# Design notes: a minibinder against a DUF4242 domain

The target is a DUF4242 domain-containing protein from Gulbenkiania; the sequence shown may be one domain of it.

Target sequence: MPLTLYVYFKLDETEPALIGSLADLTVAMQEDLAGSATCTRQALLRRRDDALTWMEIYEGIVDAEQFRSVLAEARSRYGLDRFGLIRHEEWFQPL
Starting minibinder, the first running best: KAIEVGVYNLPGGWVLAVFYSQRKKFIASIYHLDENKPAVFSSSDLDEVLDWIGKEIKEKLKSPEVVEGMTLEELLRELRRLGREAQRAMQ

Predicted structure:
Amino acid sequence: MPLTLYVYFKLDETEPALIGSLADLTVAMQEDLAGSATCTRQALLRRRDDALTWMEIYEGIVDAEQFRSVLAEARSRYGLDRFGLIRHEEWFQPL
Amino acid sequence: KAIEVGVYNLPGGWVLAVFYSQRKKFIASIYHLDENKPAVFSSSDLDEVLDWIGKEIKEKLKSPEVVEGMTLEELLRELRRLGREAQRAMQ
């Protein structure tokens, strides 16, 4: 049964250029995850009524613990673990 | 898949990392190993990213040598070469 991971957090930074560059960095990390075949879809979204609340979506995950490790390594490689973000993770499965 | 253009350990505990994405953007980040809050910049224009890197390194480092015996000018020249290689590989 494929799992879905939602990762959401609120940004403290309000400078538009830095926000845009952070999004580009996150998308680059997600490209690497797509190449590793540990998930089948990834997306980066922001809340419609709050541009500083972001959500990363990862679908088609077979092994949750493996994916958590792969995601942590990817964040480290891209420096995304150094922004002081408080990430909330929620795991879902099909009904 | 993003291409790693280069990752460099700089004097004083700084790290420079540069990537090129499938969206045809260079992304450069500079962070200190002991600090949270990297400086990050992205652009589709390699020259803009290299200019940003040069300004950030000059601001953060006082040494004429920045990595493995390279000056800042030599590092930027190497990054330009690697960045152009990444662009060709992404065609």

Nothing here is measured in a laboratory: the structures are computed, and each effect is called from a structure prediction model's score for the interface.

1. The first design makes one replacement in the binder's strand 2, Ser21 to Gln. It underperforms the starting design in silico by a wide margin, so the start remains the running best. Ser21 sits lightly against the target's Ala28 and Glu31, and with Gln the model no longer places the binder with confidence. A likely reason is size: Gln is much bulkier than Ser at a close-fitting spot.

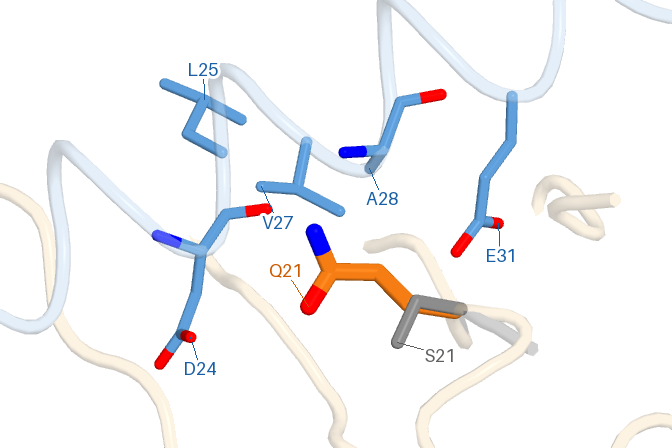
Close-up of Ser21 to Gln, laid onto the earlier design's pose, with the old side chain gray, the new one orange and the target's Asp24, Leu25, Val27, Ala28 and Glu31 blue. Dashes in these pictures mark polar contacts in a single prediction; only those that persist from model to model count as bonds in the text.

2. This design pairs Lys1 to Phe, in the N-terminal loop, with Ile27 to Val, in strand 3. In silico it falls far short of the running best, which stays unchanged. Phe1 keeps Lys1's light contact with the target's Glu31 and Asp32, and Val27 still rests on the target's Asp24 and Leu25. Binder Ala2, however, loses its backbone hydrogen bond to Glu31. Losing a positive charge beside two acids may contribute, but the pair cannot be separated.

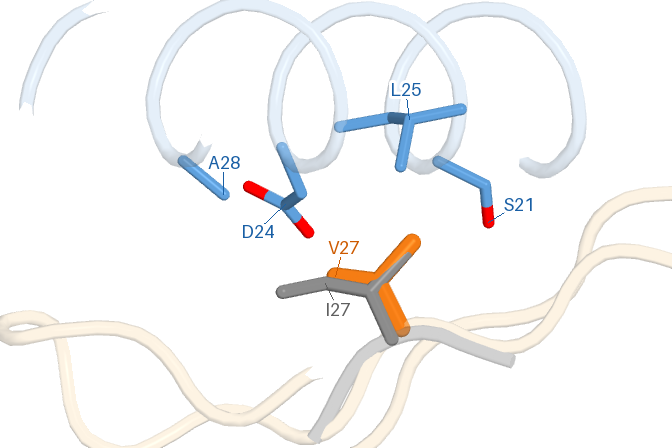
Close-up of Ile27 to Val, with the target's Ser21, Asp24, Leu25 and Ala28.

3. Two replacements come together here: Ser21 to Ile in strand 2 and Glu35 to Asp in a loop. The design greatly underperforms the running best in silico and is set aside. Ser21 starts with slight contact to the target's Ala28 and Glu31, and Glu35 with slight contact to the target's Arg82. Neither new residue has a reliable modelled position. Ile is larger than Ser, which may again be too much for position 21, though Asp35 could share the blame.

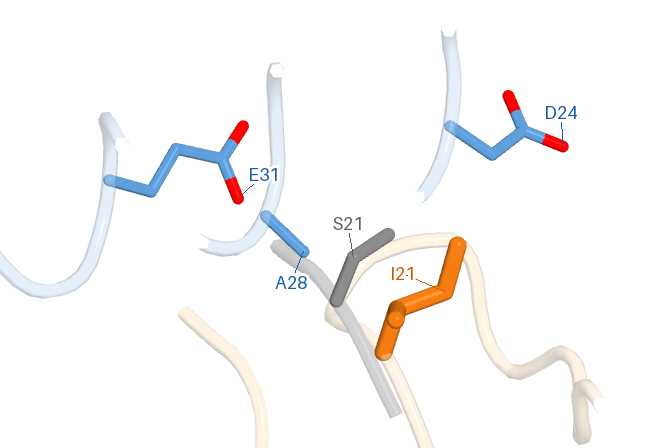
Close-up of Ser21 to Ile, with the target's Asp24, Ala28 and Glu31.

4. A single replacement in strand 3 turns Lys25 into Phe. The result underperforms the running best by a large margin in silico, and the running best holds. Lys25 forms a salt bridge with the target's Asp24; with Phe the predicted complex is no longer dependable. The plain inference is charge: Phe cannot pair with an acid as Lys does.

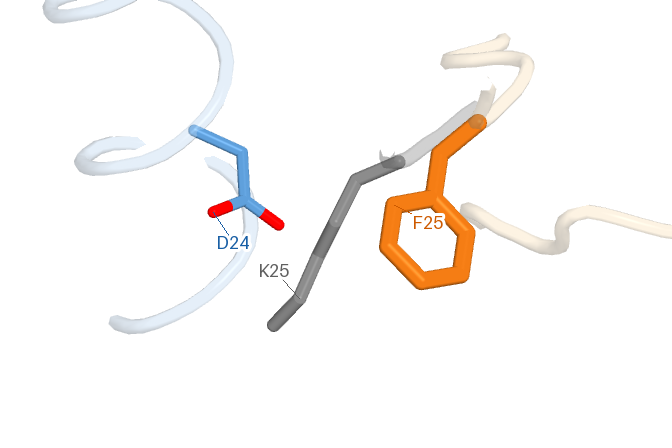
Close-up of Lys25 to Phe, with the target's Asp24.

5. Lys1 to Glu, in the N-terminal loop, joins Phe41 to Glu, in strand 4. This design, too, performs far below the running best in silico and is not carried forward. Glu1 now lies near the target's Asp32, so two negative charges probably repel where Lys1 had offered a positive one. Glu41 keeps only the faint contact with the target's Ser21 that Phe41 had, and its share of the loss is unknown.

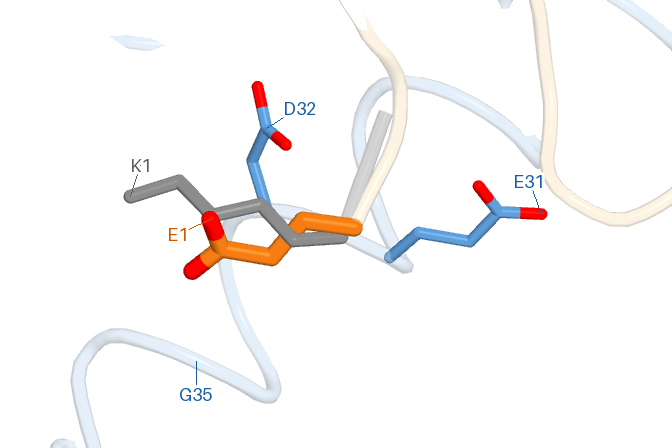
Close-up of Lys1 to Glu, with the target's Glu31, Asp32 and Gly35.

6. Phe19 to Ile, in strand 2, is combined with Lys25 to Arg, in strand 3. In silico the design performs level with the running best, which is kept. Ile19 still packs against the target's Tyr78, and Arg25 preserves the salt bridge with Asp24. Binder Arg23 gains a salt bridge with the target's Glu31, while Ala2 and Gln22 lose their backbone hydrogen bonds to that residue. Both replacements keep the basic character of the original, greasy at 19 and positive at 25, which may be why little changes.

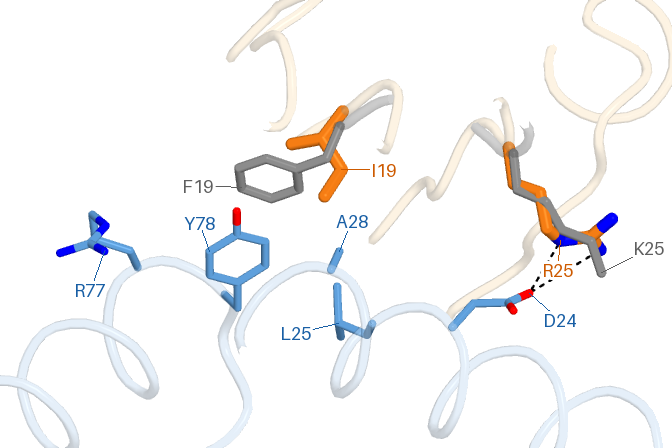
Close-up of Phe19 to Ile and Lys25 to Arg, with the target's Asp24, Leu25, Ala28, Arg77 and Tyr78.

7. Here Ile27, in the middle of the binder's strand 3, becomes Asn. The design underperforms the running best very clearly in silico, so nothing is carried forward. Ile27 covers the target's Asp24 and Leu25; Asn27 cannot be placed with confidence. Asn is polar, and it probably makes a poor partner for the greasy side chain of Leu25.

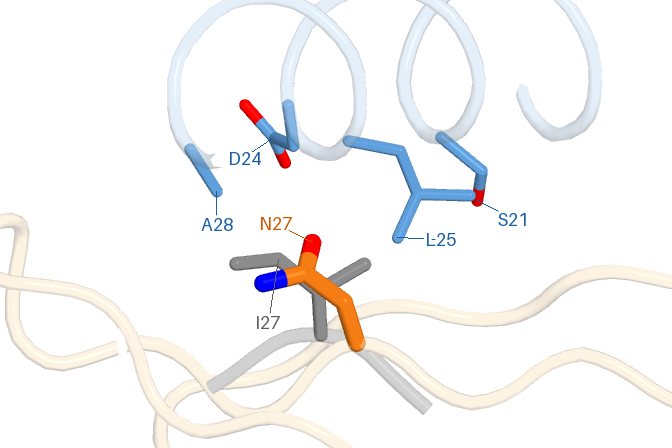
Close-up of Ile27 to Asn, with the target's Ser21, Asp24, Leu25 and Ala28.

8. This design replaces Tyr31 with Phe, in strand 3, and Leu33 with Glu, in the loop that follows. It outperforms the running best in silico and takes its place. Phe31 holds Tyr31's contact with the target's Arg82 and adds one with Gly79. Glu33 keeps the backbone hydrogen bond to Arg82 that Leu33 made. Phe lacks Tyr's polar hydroxyl, which may suit this packing surface, but the gain belongs to the pair.

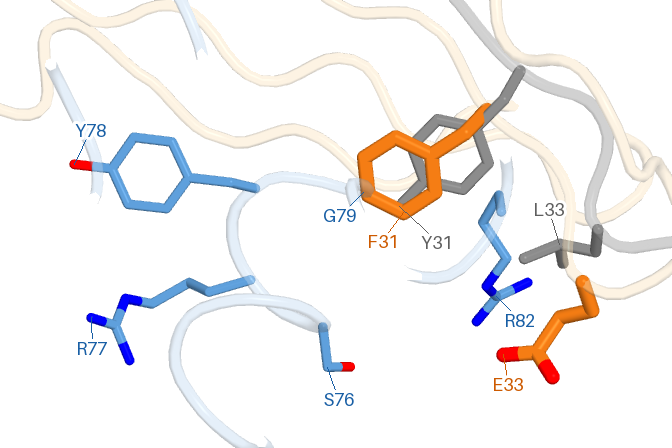
Close-up of Tyr31 to Phe and Leu33 to Glu, with the target's Ser76, Arg77, Tyr78, Gly79 and Arg82.

9. Phe31 to Lys, in strand 3, is tried with Phe41 to Leu, in strand 4. The design performs far worse in silico than the running best, which remains in place. Phe31 had packed on the target's Gly79 and Arg82, and Phe41 had lightly met Ser21; neither replacement has a trustworthy pose. Lys31 would bring a positive charge close to positive Arg82, a plausible cause, although Leu41 may also matter.

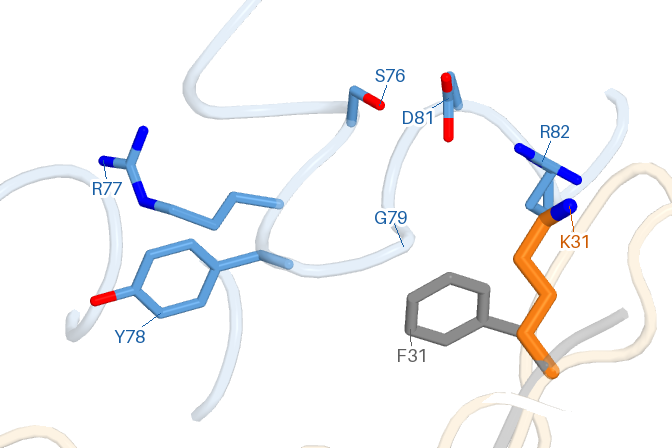
Close-up of Phe31 to Lys, laid onto the earlier design's pose, with the target's Ser76, Arg77, Tyr78, Gly79, Asp81 and Arg82.

10. The replacements are Phe19 to Lys, in strand 2, and Glu33 to Ser, in a loop. In silico this design trails the running best badly and is dropped. Lys19 still reaches the target's Tyr78, but Ser33 loses the backbone hydrogen bond to Arg82, and binder Phe31 no longer packs on Gly79. Trading an aromatic side chain for a charged one probably weakens the modelled packing on Tyr78, though the two effects are not isolated.

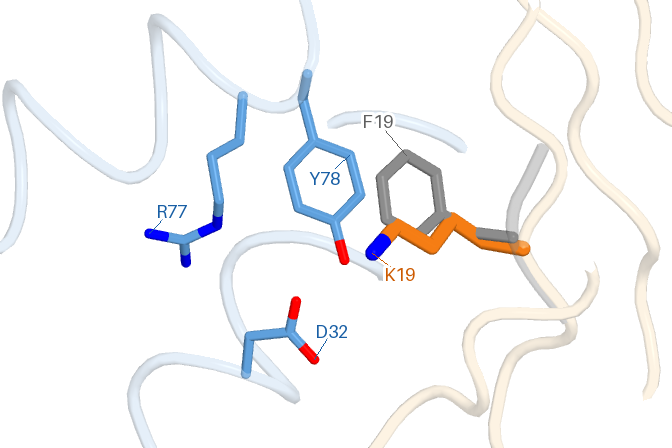
Close-up of Phe19 to Lys, with the target's Asp32, Arg77 and Tyr78.

11. Gln22 to Phe and Glu33 to Gln, both in loops, make up this design. It underperforms the running best in silico, less severely than many others, and is not adopted. Phe22 retains both the packing on the target's Glu31 and the backbone hydrogen bond to it; Gln33 likewise retains its backbone hydrogen bond to Arg82. The listed contacts therefore do not explain the drop.

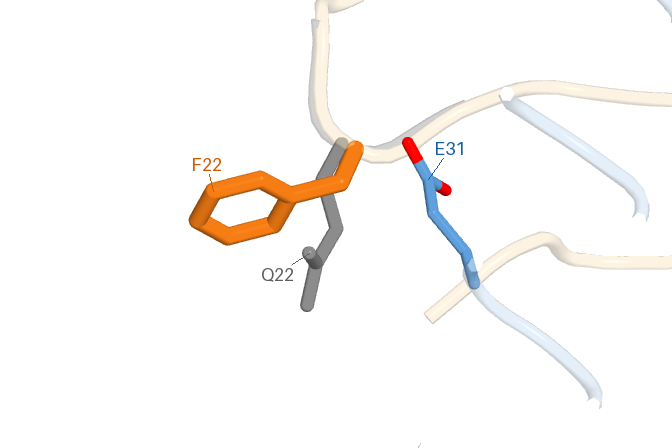
Close-up of Gln22 to Phe, with the target's Glu31.

12. One loop replacement, Glu33 to Leu, is tested alone. The design matches the running best in silico, without displacing it. Leu33 gives up the backbone hydrogen bond to the target's Arg82 and keeps only slight contact. Elsewhere, binder Ser29 gains packing on Leu25 and a side-chain hydrogen bond to the backbone of Tyr78. These gains may offset the loss; at the least, an acid at 33 does not seem essential.

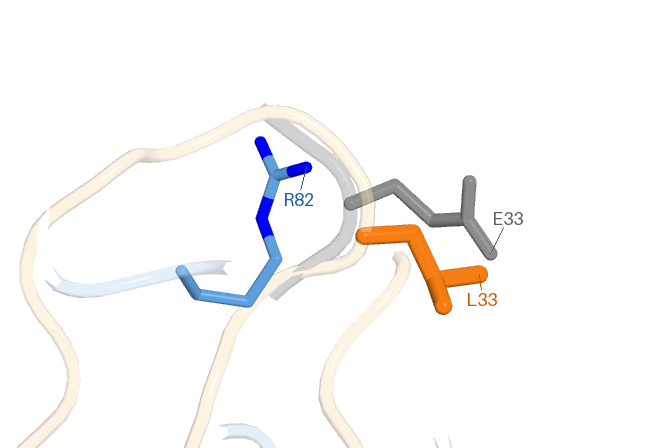
Close-up of Glu33 to Leu, with the target's Arg82.

13. Ile27, in strand 3, is replaced by Ala, with no other change. This design outperforms the running best in silico and becomes the new one. Ala27 still packs on the target's Leu25 but leaves Asp24, and binder Val40 loses its own contact with Leu25. In exchange, Ser21 settles on Ala28, and Ser29's side chain hydrogen-bonds to the backbone of Tyr78. Ala is small yet still nonpolar, which may allow this closer fit around it.

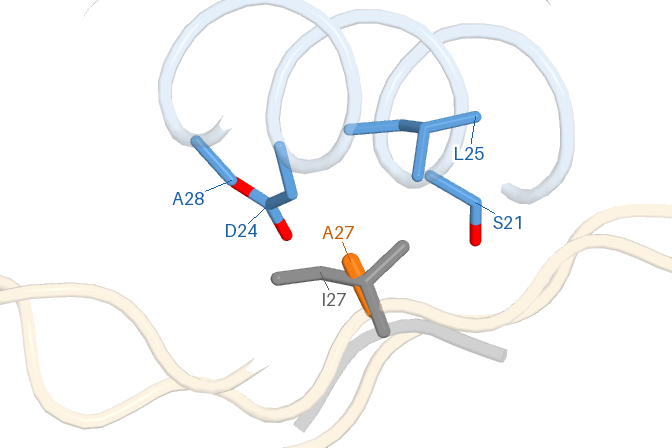
Close-up of Ile27 to Ala, with the target's Ser21, Asp24, Leu25 and Ala28.

14. The next design combines Phe31 to Ile, in strand 3, with Phe41 to Trp, in strand 4. It falls well behind the running best in silico, and the running best stands. Phe31 packs on the target's Tyr78, Gly79 and Arg82; Ile31 loses Tyr78. Trp41 newly touches the target's Ala17, while Ser29's hydrogen bond to Tyr78 disappears. Ile is not aromatic, which may explain the weaker predicted hold on Tyr78, but Trp41 clouds the verdict.

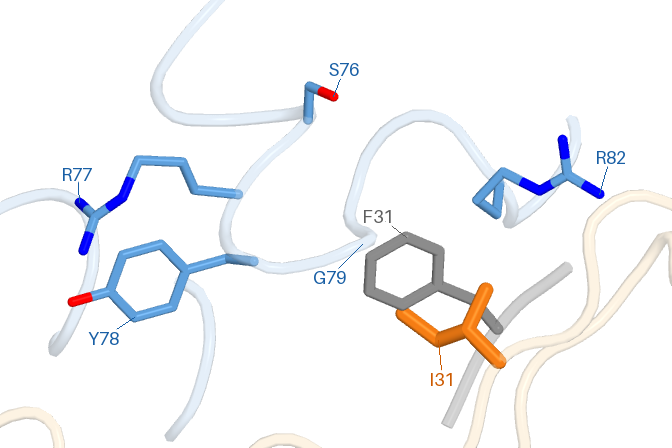
Close-up of Phe31 to Ile, with the target's Ser76, Arg77, Tyr78, Gly79 and Arg82.

15. Two neighbours in a loop change: Gln22 to Met and Arg23 to Lys. In silico the design is on a par with the running best, which is retained. Met22 keeps Gln22's packing on and backbone hydrogen bond to the target's Glu31, and Lys23 still lies against Val27. Binder Lys37 loses a backbone hydrogen bond with Arg82. The preserved loop contacts fit the flat result.

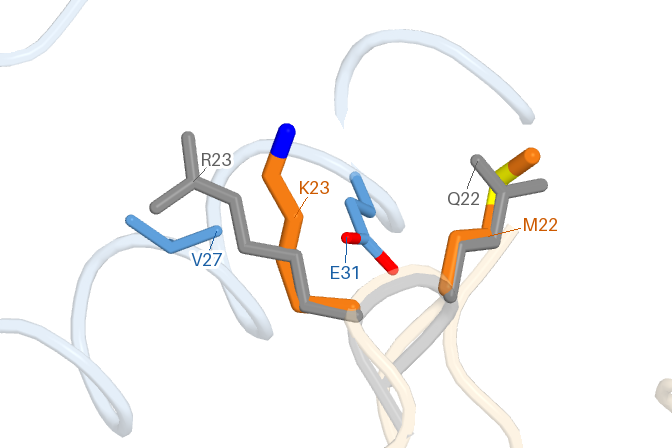
Close-up of Gln22 to Met and Arg23 to Lys, with the target's Val27 and Glu31.

16. Lys1 to Glu returns, now alongside Asn36 to Leu in another loop. The design underperforms the running best heavily in silico and goes no further. Glu1 lightly touches the target's Glu31, Asp32 and Gly35, and Leu36 widens Asn36's slight contact with Arg82 to Phe83 and Gly84. Ala2 even gains a backbone hydrogen bond to Asp32. Negative charge beside two acids is again a likely cost, with Leu36's part unresolved.

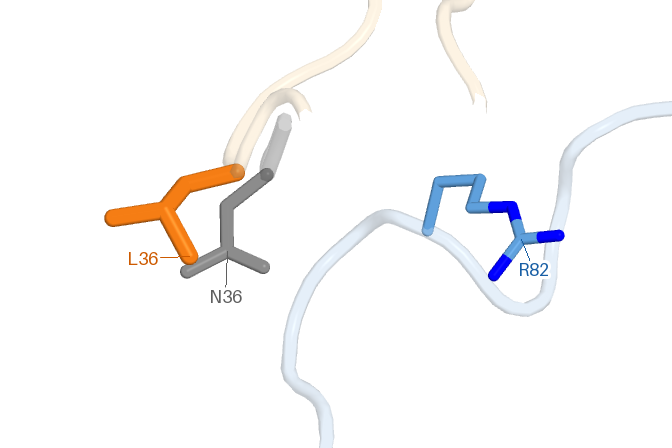
Close-up of Asn36 to Leu, with the target's Arg82.

17. Val7 to His, in strand 1, accompanies Pro38 to Ala, in strand 4. The design outperforms the running best in silico and replaces it. Val7 had no lasting contact with the target, whereas the His7 side chain hydrogen-bonds to the backbone of Arg77. Ala38 keeps Pro38's packing on Arg82 and Phe83. Backbone hydrogen bonds also appear from Ala2 to Asp32 and from Asp34 to Arg82. His7's new polar contact may help, but neither replacement is tested alone.

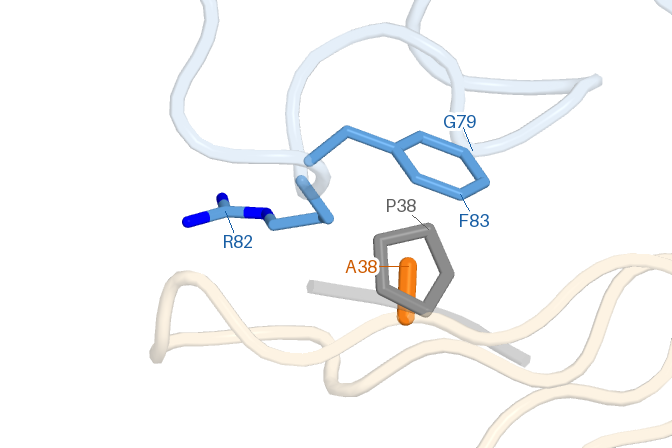
Close-up of Pro38 to Ala, with the target's Gly79, Arg82 and Phe83.

18. Arg23 to Ile is a lone replacement in the loop after strand 2. It leaves the in silico performance essentially where it was, and the running best is kept. Arg23 packs on the target's Val27; Ile23 instead grazes Asp24 and Glu31. A positive charge therefore seems dispensable at this position.

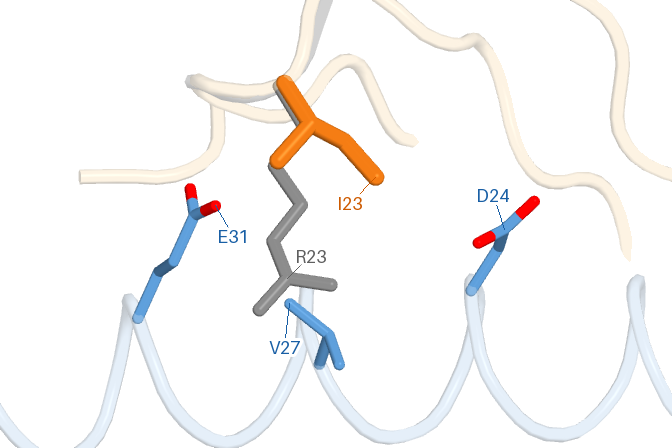
Close-up of Arg23 to Ile, with the target's Asp24, Val27 and Glu31.

The overall best is the design from paragraph 17, which carries Val7 to His, Ile27 to Ala, Tyr31 to Phe, Leu33 to Glu and Pro38 to Ala. It outperforms the start in silico by a wide margin, with a confidently predicted interface.

Final binder sequence: KAIEVGHYNLPGGWVLAVFYSQRKKFAASIFHEDENKAAVFSSSDLDEVLDWIGKEIKEKLKSPEVVEGMTLEELLRELRRLGREAQRAMQ

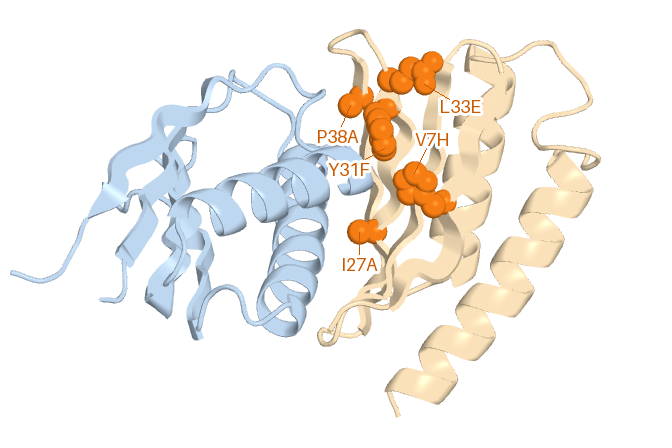
The whole final complex, with the target pale blue, the binder pale orange and the side chains that differ from the start as orange spheres.

What this target wants, as far as the predictions go, is a binder with small, greasy and positive side chains in distinct places. At 21 they favor small Ser, which packs on the target's Ala28; bulkier Gln fails alone, and Ile fails in a pair. At 27 they favor small, nonpolar Ala against Leu25, while polar Asn is best avoided. Position 25 calls for a positive side chain to pair with Asp24: Lys serves, Arg appears to, and Phe does not.

Position 31 appears to want an aromatic residue, preferably Phe, over Tyr78, Gly79 and Arg82. Position 19 seems to need a greasy side chain against Tyr78, with Phe or Ile preferable to Lys. Near Glu31 and Asp32, keeping Lys1 looks safer than adding an acid. These three lessons rest on paired replacements, so they remain tentative, as does the benefit of His7 with Ala38. Changes to Phe41 also look risky, but always in company and without a clear contact to explain them.

Positions 23 and 33 are more forgiving: Arg23 accepts Ile, and Glu33 accepts Leu, with little predicted change. At 22, Met appears tolerable, while Phe is doubtful. Overall, the predictions favor protecting the close fit at 21 and 27 and the charge pair at 25 before adjusting the loops.